User: Which surface of bacterial ribosome-binding factor A does this minibinder cover?

Target: MSYRLEKFTSTLQQTLAEILTRDSLNPDFKLVSIMRVQLGRDLKKATVAISCPPGKEDHVLQQLNRSQGFIKRQLDRKMILRHMPELEFVKDSALELEQQISRLQKEGDNESTRS

Starting binder: PPLTKAERKQDIKNLKEQIKGAEKFLKSFSGDPKDLREFLFDQVMIADGASENLAKRVIKRLMKIKDNADDAPEAKKALKETIKFIKKELKKLQ

In silico complex, binder last:
């Protein structure tokens, strides 16, 4: 079971990379590397960590968010999905920071429930 | 590269599982695109556990069913053709 989910996530990552580099007319997307995809356990949210040349990250993220309709349409054409996941494009370092904040929130929640 | 003995055994197991699920779904075929999407997703999860070349061929056939999701008679026809394809692939491995 876990190897099937890992392969599905890898396929999602490869498909997104193809959409950005081969299917999009936006030349800024050719500068994008998809570093990893984190898929929620219910498969409803996909966090997509991207890398691009320094200084262009905020512009590229803005363009990706503006292009979500196109990206989702291409994804639906290329893959079989139970439902279209919500796509969140982040800087690669931002995904690491988000994971750290989530861990700290879990530690606070545990102490709150004990009191 | 040629399949290892372990990969061949896993492919046989996956194809048998896919045939069982697909024949069950065909018998109760509702024509509802939502039911079809759930079935197709389950089939992709099984196919992704197979060897790379077999997985690609099976998923391509599942995509043909998906392409007809809004046309129930054509989706059912594509499903029947996919079951025949999977049975042929299984026979090659046995």
């Amino acid at each position: 079971m876990s190897y099937r989910l890992e392969k599905f996530t890898s396929t999602l990552q490869q498909t997104l990379a193809e959409i950005l580099t081969r299917d999009s007319l936006n030349p800024d997307f050719k500068l994008v590397s998809i570093m990893r995809v984190q898929l929620g356990r219910d498969l409803k949210k996909a966090t997509v960590a991207i890398s691009c040349p320094p200084g262009k990250e905020d512009h590229v993220l803005q363009q990706l968010n503006r292009s979500q309709g196109f990206i989702k349409r291409q994804l639906d054409r290329k893959m079989i999905l139970r439902h279209m996941p919500e796509l969140e494009f982040v800087k690669d370092s931002a995904l690491e920071l988000e994971q750290q904040i989530s861990r700290l929130q879990k530690e606070g929640d545990n102490e709150s429930t004990r009191s | 590269p040629p399949l290892t003995k372990a990969e061949r055994k896993q492919d046989i197991k996956n194809l048998k599982e896919q045939i069982k699920g697909a024949e069950k779904f065909l018998k109760s075929f509702s024509g509802d695109p939502k039911d079809l999407r759930e079935f197709l997703f389950d089939q992709v999860m099984i196919a992704d556990g197979a060897s790379e070349n077999l997985a690609k061929r099976v998923i391509k056939r599942l995509m043909k069913i998906k392409d007809n999701a809004d046309d129930a008679p054509e989706a059912k026809k594509a499903l029947k053709e996919t079951i025949k394809f999977i049975k042929k692939e299984l026979k090659k491995l046995q």

Advisor: It covers a helical stretch of the target from Tyr3 to Thr11, together with Leu43 and the helix end and loop from Asp76 to Arg82. Hydrophobic Phe8, Leu43 and Ile80 lie among charged residues such as Arg4, Lys7 and Arg82. The binder meets them mainly with its second helix. All structures and binding outcomes here are predictions, with no experimental measurements behind them.

User: Each step alters the incumbent, the best design so far. Is the D42Q and V44E variant a predicted upgrade or downgrade?

Advisor: A large downgrade. Binder Asp42 forms a salt bridge with target Arg82, and Val44 rests on target Ile80. The variant has no reliable bound structure. Removing a paired charge and putting a new one against a hydrocarbon could each be costly.

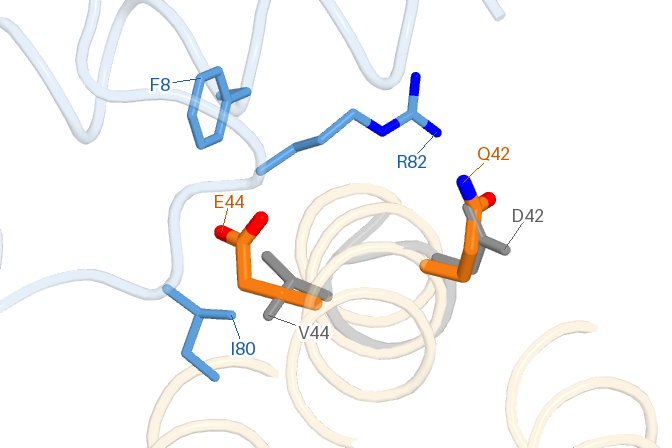
D42Q and V44E near target Phe8, Ile80 and Arg82, with old side chains gray, new ones orange and target residues blue. In every panel, a dashed line is a polar contact in that particular model; the discussion ignores those that don't recur across predictions.

User: Is the variant with G49A and E52D predicted to bind worse than the incumbent?

Advisor: No, far better, and it becomes the incumbent. Binder Gly49 only grazes target Tyr3 and Arg4, whereas alanine packs against both. On the third helix, Asp52 makes a salt bridge with target Lys7, where Glu52 has no lasting contact. Binder Asp48 also gains hydrogen bonds to target Thr11 and the Phe8 backbone. This step cannot divide the credit between the replacements.

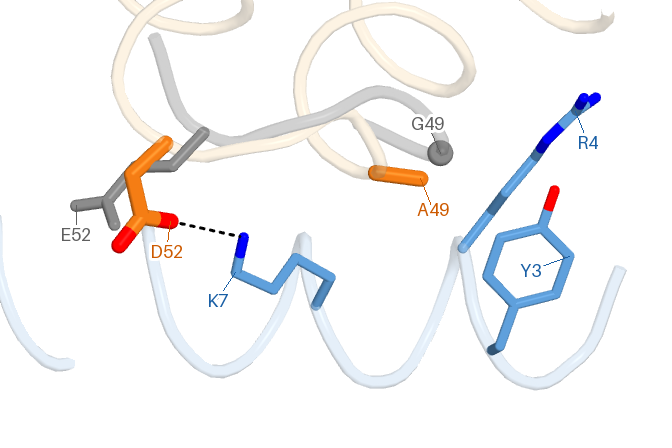
G49A and E52D with target Tyr3, Arg4 and Lys7.

User: What verdict do the predictions give V44I?

Advisor: Unfavourable; binding goes down. Like valine, isoleucine at binder position 44 lies against target Ile80, but the bridge from binder Asp52 to target Lys7 disappears. The extra carbon may nudge the helix out of a snug fit.

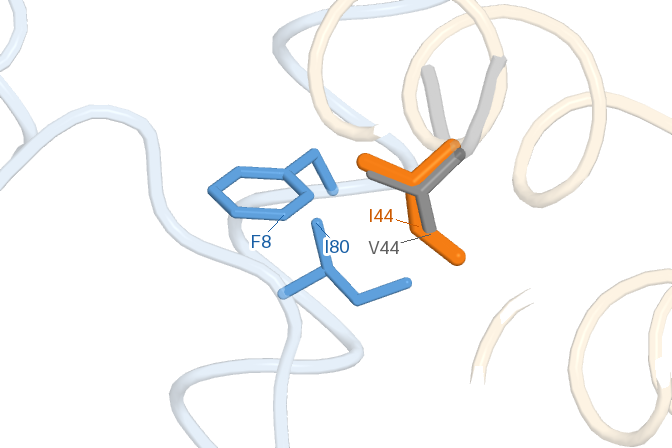
V44I beside target Phe8 and Ile80.

User: What is the expected binding outcome of F41H?

Advisor: Probably much diminished binding. Binder Phe41 nestles among target Phe8, Leu43, Leu81 and Arg82. Histidine loses Leu81, and binder Asp48 loses its bond to the target's Phe8 backbone. A smaller, polar ring seems a poor match for this largely oily pocket.

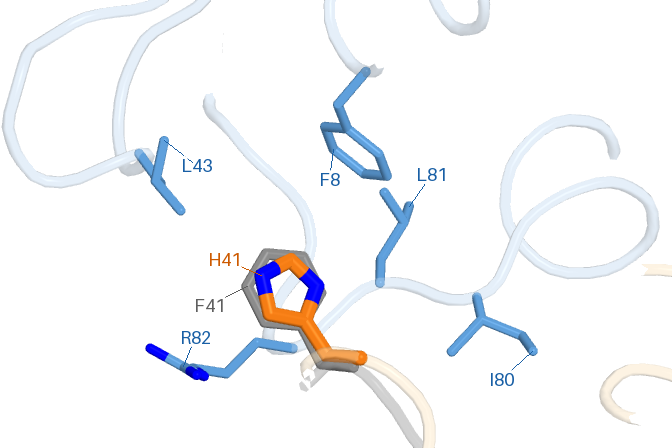
F41H among target Phe8, Leu43, Ile80, Leu81 and Arg82.

User: Tell me whether Q10P with L40W gains or loses predicted affinity.

Advisor: It loses a great deal. In the incumbent, Gln10 hydrogen-bonds to target Tyr3 and Leu40 leans on target Ile80. No dependable complex emerges for the variant. Proline may disrupt the binder's first helix, tryptophan may crowd the target's loop, or both.

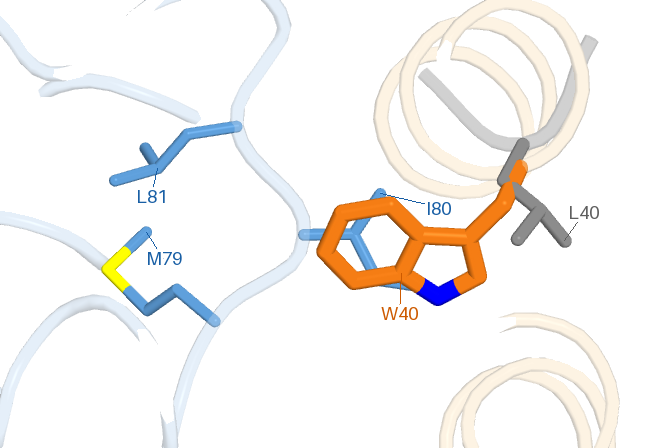
L40W, overlaid on the earlier design's pose, near target Met79, Ile80 and Leu81.

User: Is I46Q an upgrade or a downgrade in modelled binding?

Advisor: A steep downgrade. Binder Ile46 packs against target Arg4, which glutamine hardly reaches. Binder Asn14 also loses its hydrogen bond to that arginine, and Glu17 its salt bridge. Isoleucine plausibly supports the arginine's hydrocarbon stem, positioning the charged tip for these partners.

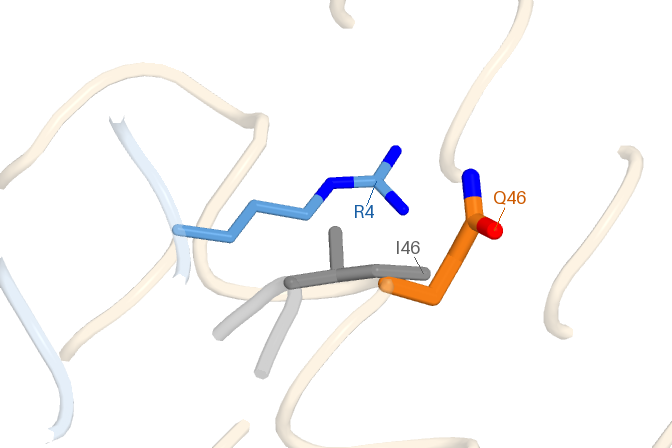
I46Q next to target Arg4.

User: Is E17R expected to bind worse than the incumbent?

Advisor: Yes, much worse. Glu17, on the binder's first helix, pairs with target Arg4, and the replacement puts a like charge there instead. Binder Asn14 and Ile46 lose their hold on Arg4 too, suggesting that repulsion unsettles the whole cluster.

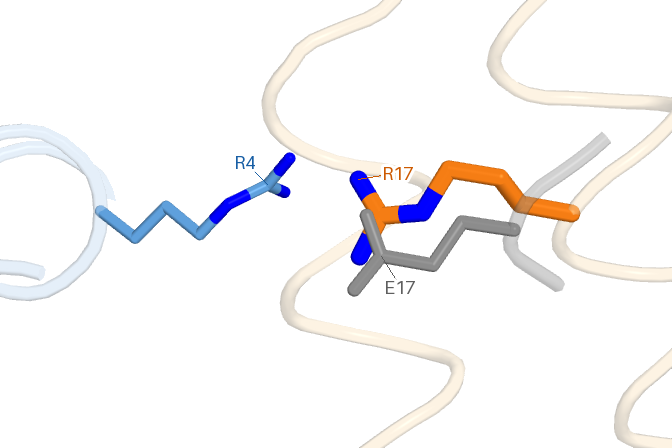
E17R and target Arg4.

User: What is the computed verdict on L40W with F41L?

Advisor: Strongly unfavourable for binding. Binder Leu40 covers target Ile80, while Phe41 fills the pocket by target Phe8 and Leu43. The variant's placement is too uncertain to give contacts. Added bulk at 40 and a missing ring at 41 are both suspects; neither is tested alone here.

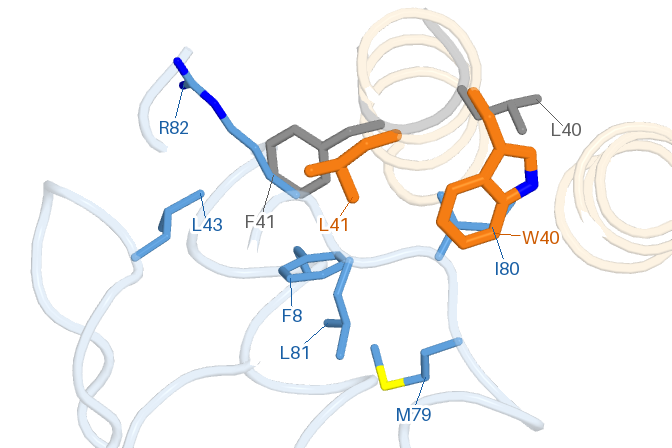
L40W and F41L, superimposed on the earlier design's pose, with target Phe8, Leu43 and Met79 through Arg82.

User: What binding outcome is expected for M45I?

Advisor: Probably improved binding, so M45I joins G49A and E52D in the incumbent. Binder Met45 touches target Arg4, Leu5 and Phe8, and isoleucine keeps only Arg4 and Phe8. Binder Asp48, Ala49 and Asp52 also lose contacts with the target's Phe8 backbone, Tyr3 and Lys7, respectively. The contacts do not explain the gain, though a less flexible side chain may pay a smaller penalty for being held in place.

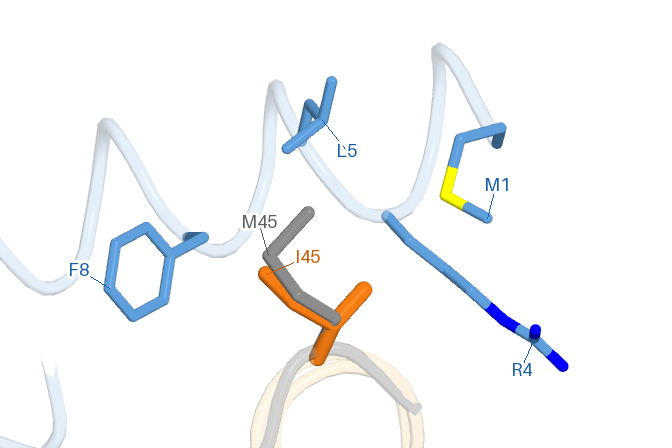
M45I with target Met1, Arg4, Leu5 and Phe8.

User: Does the E38L and A49G variant gain or lose affinity in the predictions?

Advisor: It loses heavily. Binder position 38 only brushes target Arg82, whether as glutamate or leucine. Glycine at 49 gives up alanine's packing on target Arg4. Despite some new contacts elsewhere, the salt bridges from binder Asp42 to target Arg82 and from binder Lys66 to target Asp76 vanish. Either replacement could contribute.

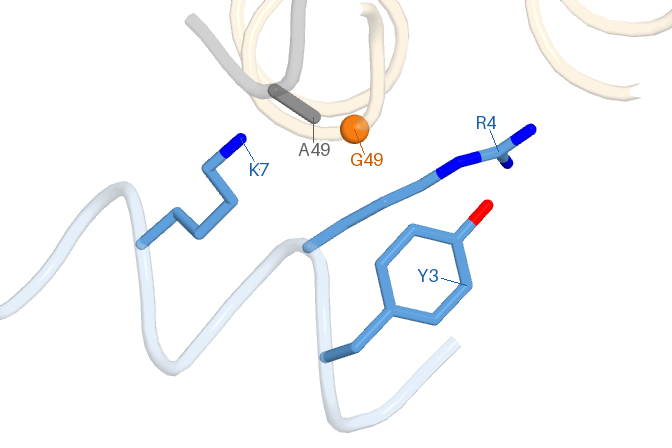
A49G near target Tyr3, Arg4 and Lys7.

User: Is A78L a predicted upgrade or downgrade?

Advisor: Neither; a sideways move, and the incumbent stays. Position 78 is on the binder's fourth helix, where neither alanine nor leucine makes steady contact with the target. Minor contact shifts elsewhere appear to matter little.

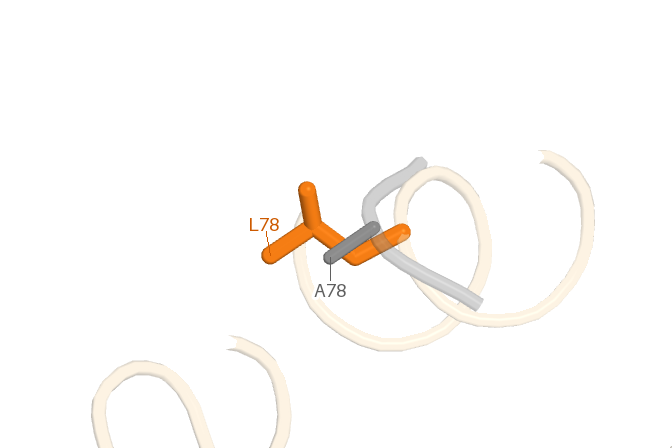
A78L, with no target residue close enough to be drawn.

User: Is A49G alone modelled as a worse binder than the incumbent?

Advisor: Yes, far worse. The methyl group of binder Ala49 sits against target Arg4, while glycine scarcely meets Arg4 or Tyr3. Binder Asp48 also loses its hydrogen bond to target Thr11. Alanine probably both fills a small gap and steadies the helix. This single replacement suggests that G49A supplies much of the earlier paired gain, and that E38L is not needed to explain the paired loss.

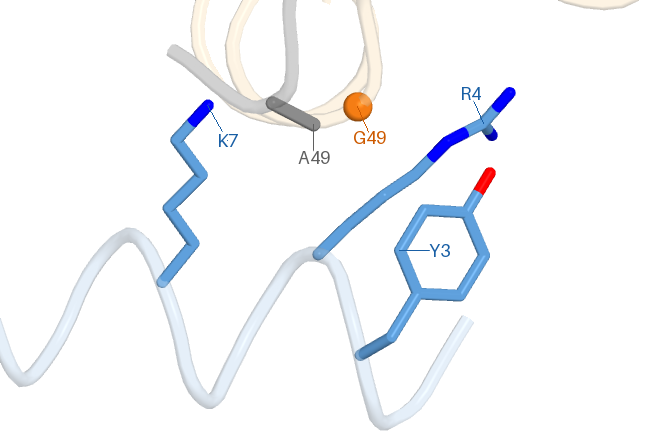
A49G with target Tyr3, Arg4 and Lys7.

User: What verdict would the predictions give F41L with D48P?

Advisor: Very unfavourable; binding drops sharply. Binder Phe41 occupies the pocket at target Phe8, and Asp48 hydrogen-bonds to target Lys7 and Thr11. The variant finds no convincing position on the target. Leucine may underfill the pocket, while proline removes the carboxylate and could distort the main binding helix.

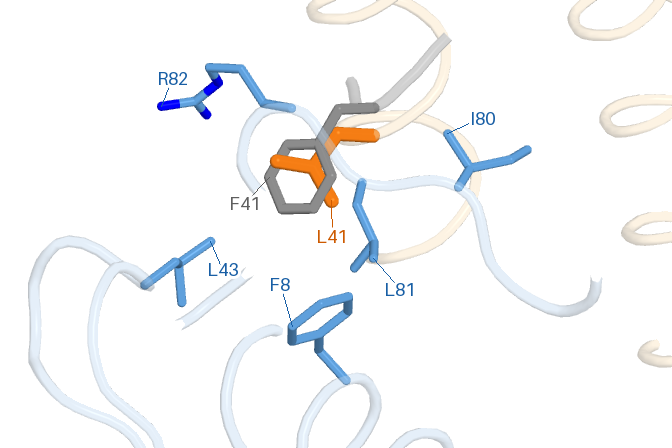
F41L among target Phe8, Leu43, Ile80, Leu81 and Arg82.

User: What is the expected outcome of L40I with K66W?

Advisor: Probably greatly diminished binding. Binder Leu40 contacts target Ile80. Lys66, on the third helix, forms a salt bridge with target Asp76 and hydrogen-bonds to the backbone of Asp76 and Met79. With no trustworthy structure for the variant, the cause is open: tryptophan cannot reproduce that charged network, and isoleucine's branching may also fit badly.

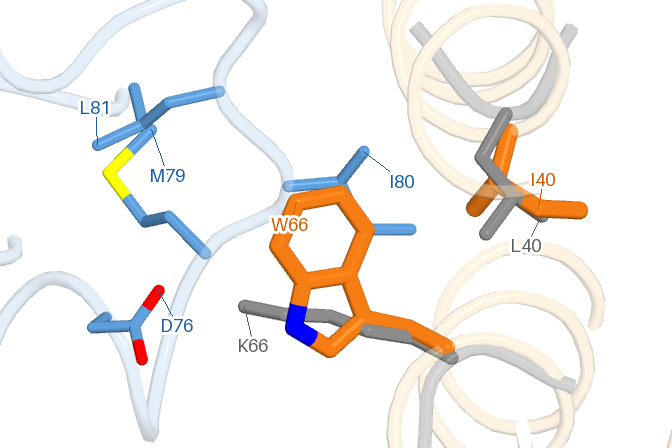
L40I and K66W, laid over the earlier design's pose, near target Asp76, Met79, Ile80 and Leu81.

User: Tell me whether F41Y gains or loses computed affinity.

Advisor: It loses affinity. Tyrosine at binder position 41 keeps phenylalanine's packing with target Phe8, Leu43, Leu81 and Arg82, so the contacts alone do not account for the drop. Its hydroxyl may be awkward to bury, which would fit the result with histidine, another polar ring.

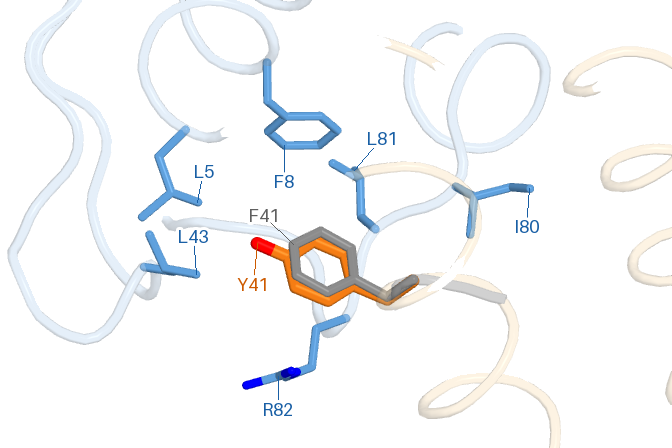
F41Y with target Leu5, Phe8, Leu43, Ile80, Leu81 and Arg82.

User: For predicted binding, is V44L an upgrade or a downgrade?

Advisor: A downgrade. Binder Val44 touches target Ile80, and leucine reaches target Phe8 as well. However, binder Lys66 loses its salt bridge to target Asp76 and its bond to the Met79 backbone. As with isoleucine, the larger side chain seems to disturb the surrounding fit.

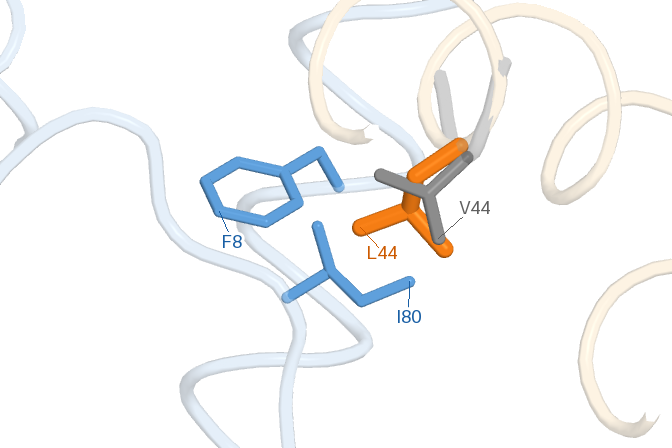
V44L beside target Phe8 and Ile80.

User: Is D48I with K66I predicted to bind worse than the incumbent?

Advisor: Yes, by a wide margin. Binder Asp48 bonds to target Lys7 and Thr11, and Lys66 to target Asp76 and Met79. The variant yields no credible bound arrangement. Isoleucine's side chain cannot hydrogen-bond, so polar anchoring is probably lost at both sites, though their shares cannot be separated.

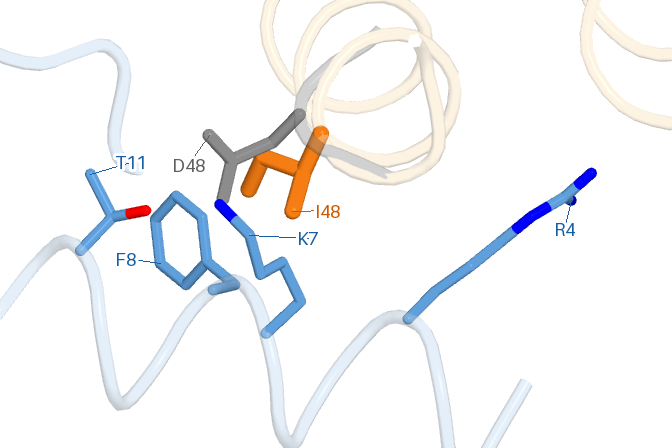
D48I, overlaid on the earlier design's pose, with target Arg4, Lys7, Phe8 and Thr11.

User: Which design comes out best overall?

Advisor: The one carrying M45I, G49A and E52D. It is predicted to bind far better than the starting binder, with a confidently modelled interface.

Final binder: PPLTKAERKQDIKNLKEQIKGAEKFLKSFSGDPKDLREFLFDQVIIADAASDNLAKRVIKRLMKIKDNADDAPEAKKALKETIKFIKKELKKLQ

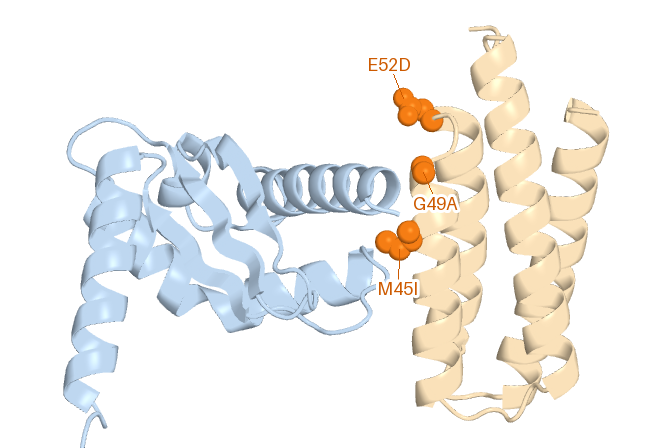
The whole final complex, with the target pale blue, the binder pale orange and side chains that differ from the start as orange spheres.

User: What does this target want from a binder?

Advisor: The predictions favor a closely fitted hydrophobic face on the binder's second helix. Phenylalanine at 41 suits the pocket of target Phe8, Leu43, Leu81 and Arg82, and compact valine at 44 suits target Ile80, which binder Leu40 and Met63 also cover. Target Arg4 is best served by binder Ile45, Ile46 and Ala49 packing around it, with Asn14 and negatively charged Glu17 as polar partners.

Around that core, the favored design places binder Asp42 against target Arg82, Asp48 against target Lys7 and Thr11, and Lys66 against target Asp76. Evidence for these is weaker, because they change only in paired replacements. Binder Asp52 is carried along without any demonstrated benefit of its own.

The predictions argue against polar rings at binder position 41, larger side chains at 44, glutamine at 46, glycine at 49 and a positive charge at 17. Helical prolines and tryptophan at 40 also look risky, although they appear only in pairs. Throughout, they favor a good fit over simply adding contacts.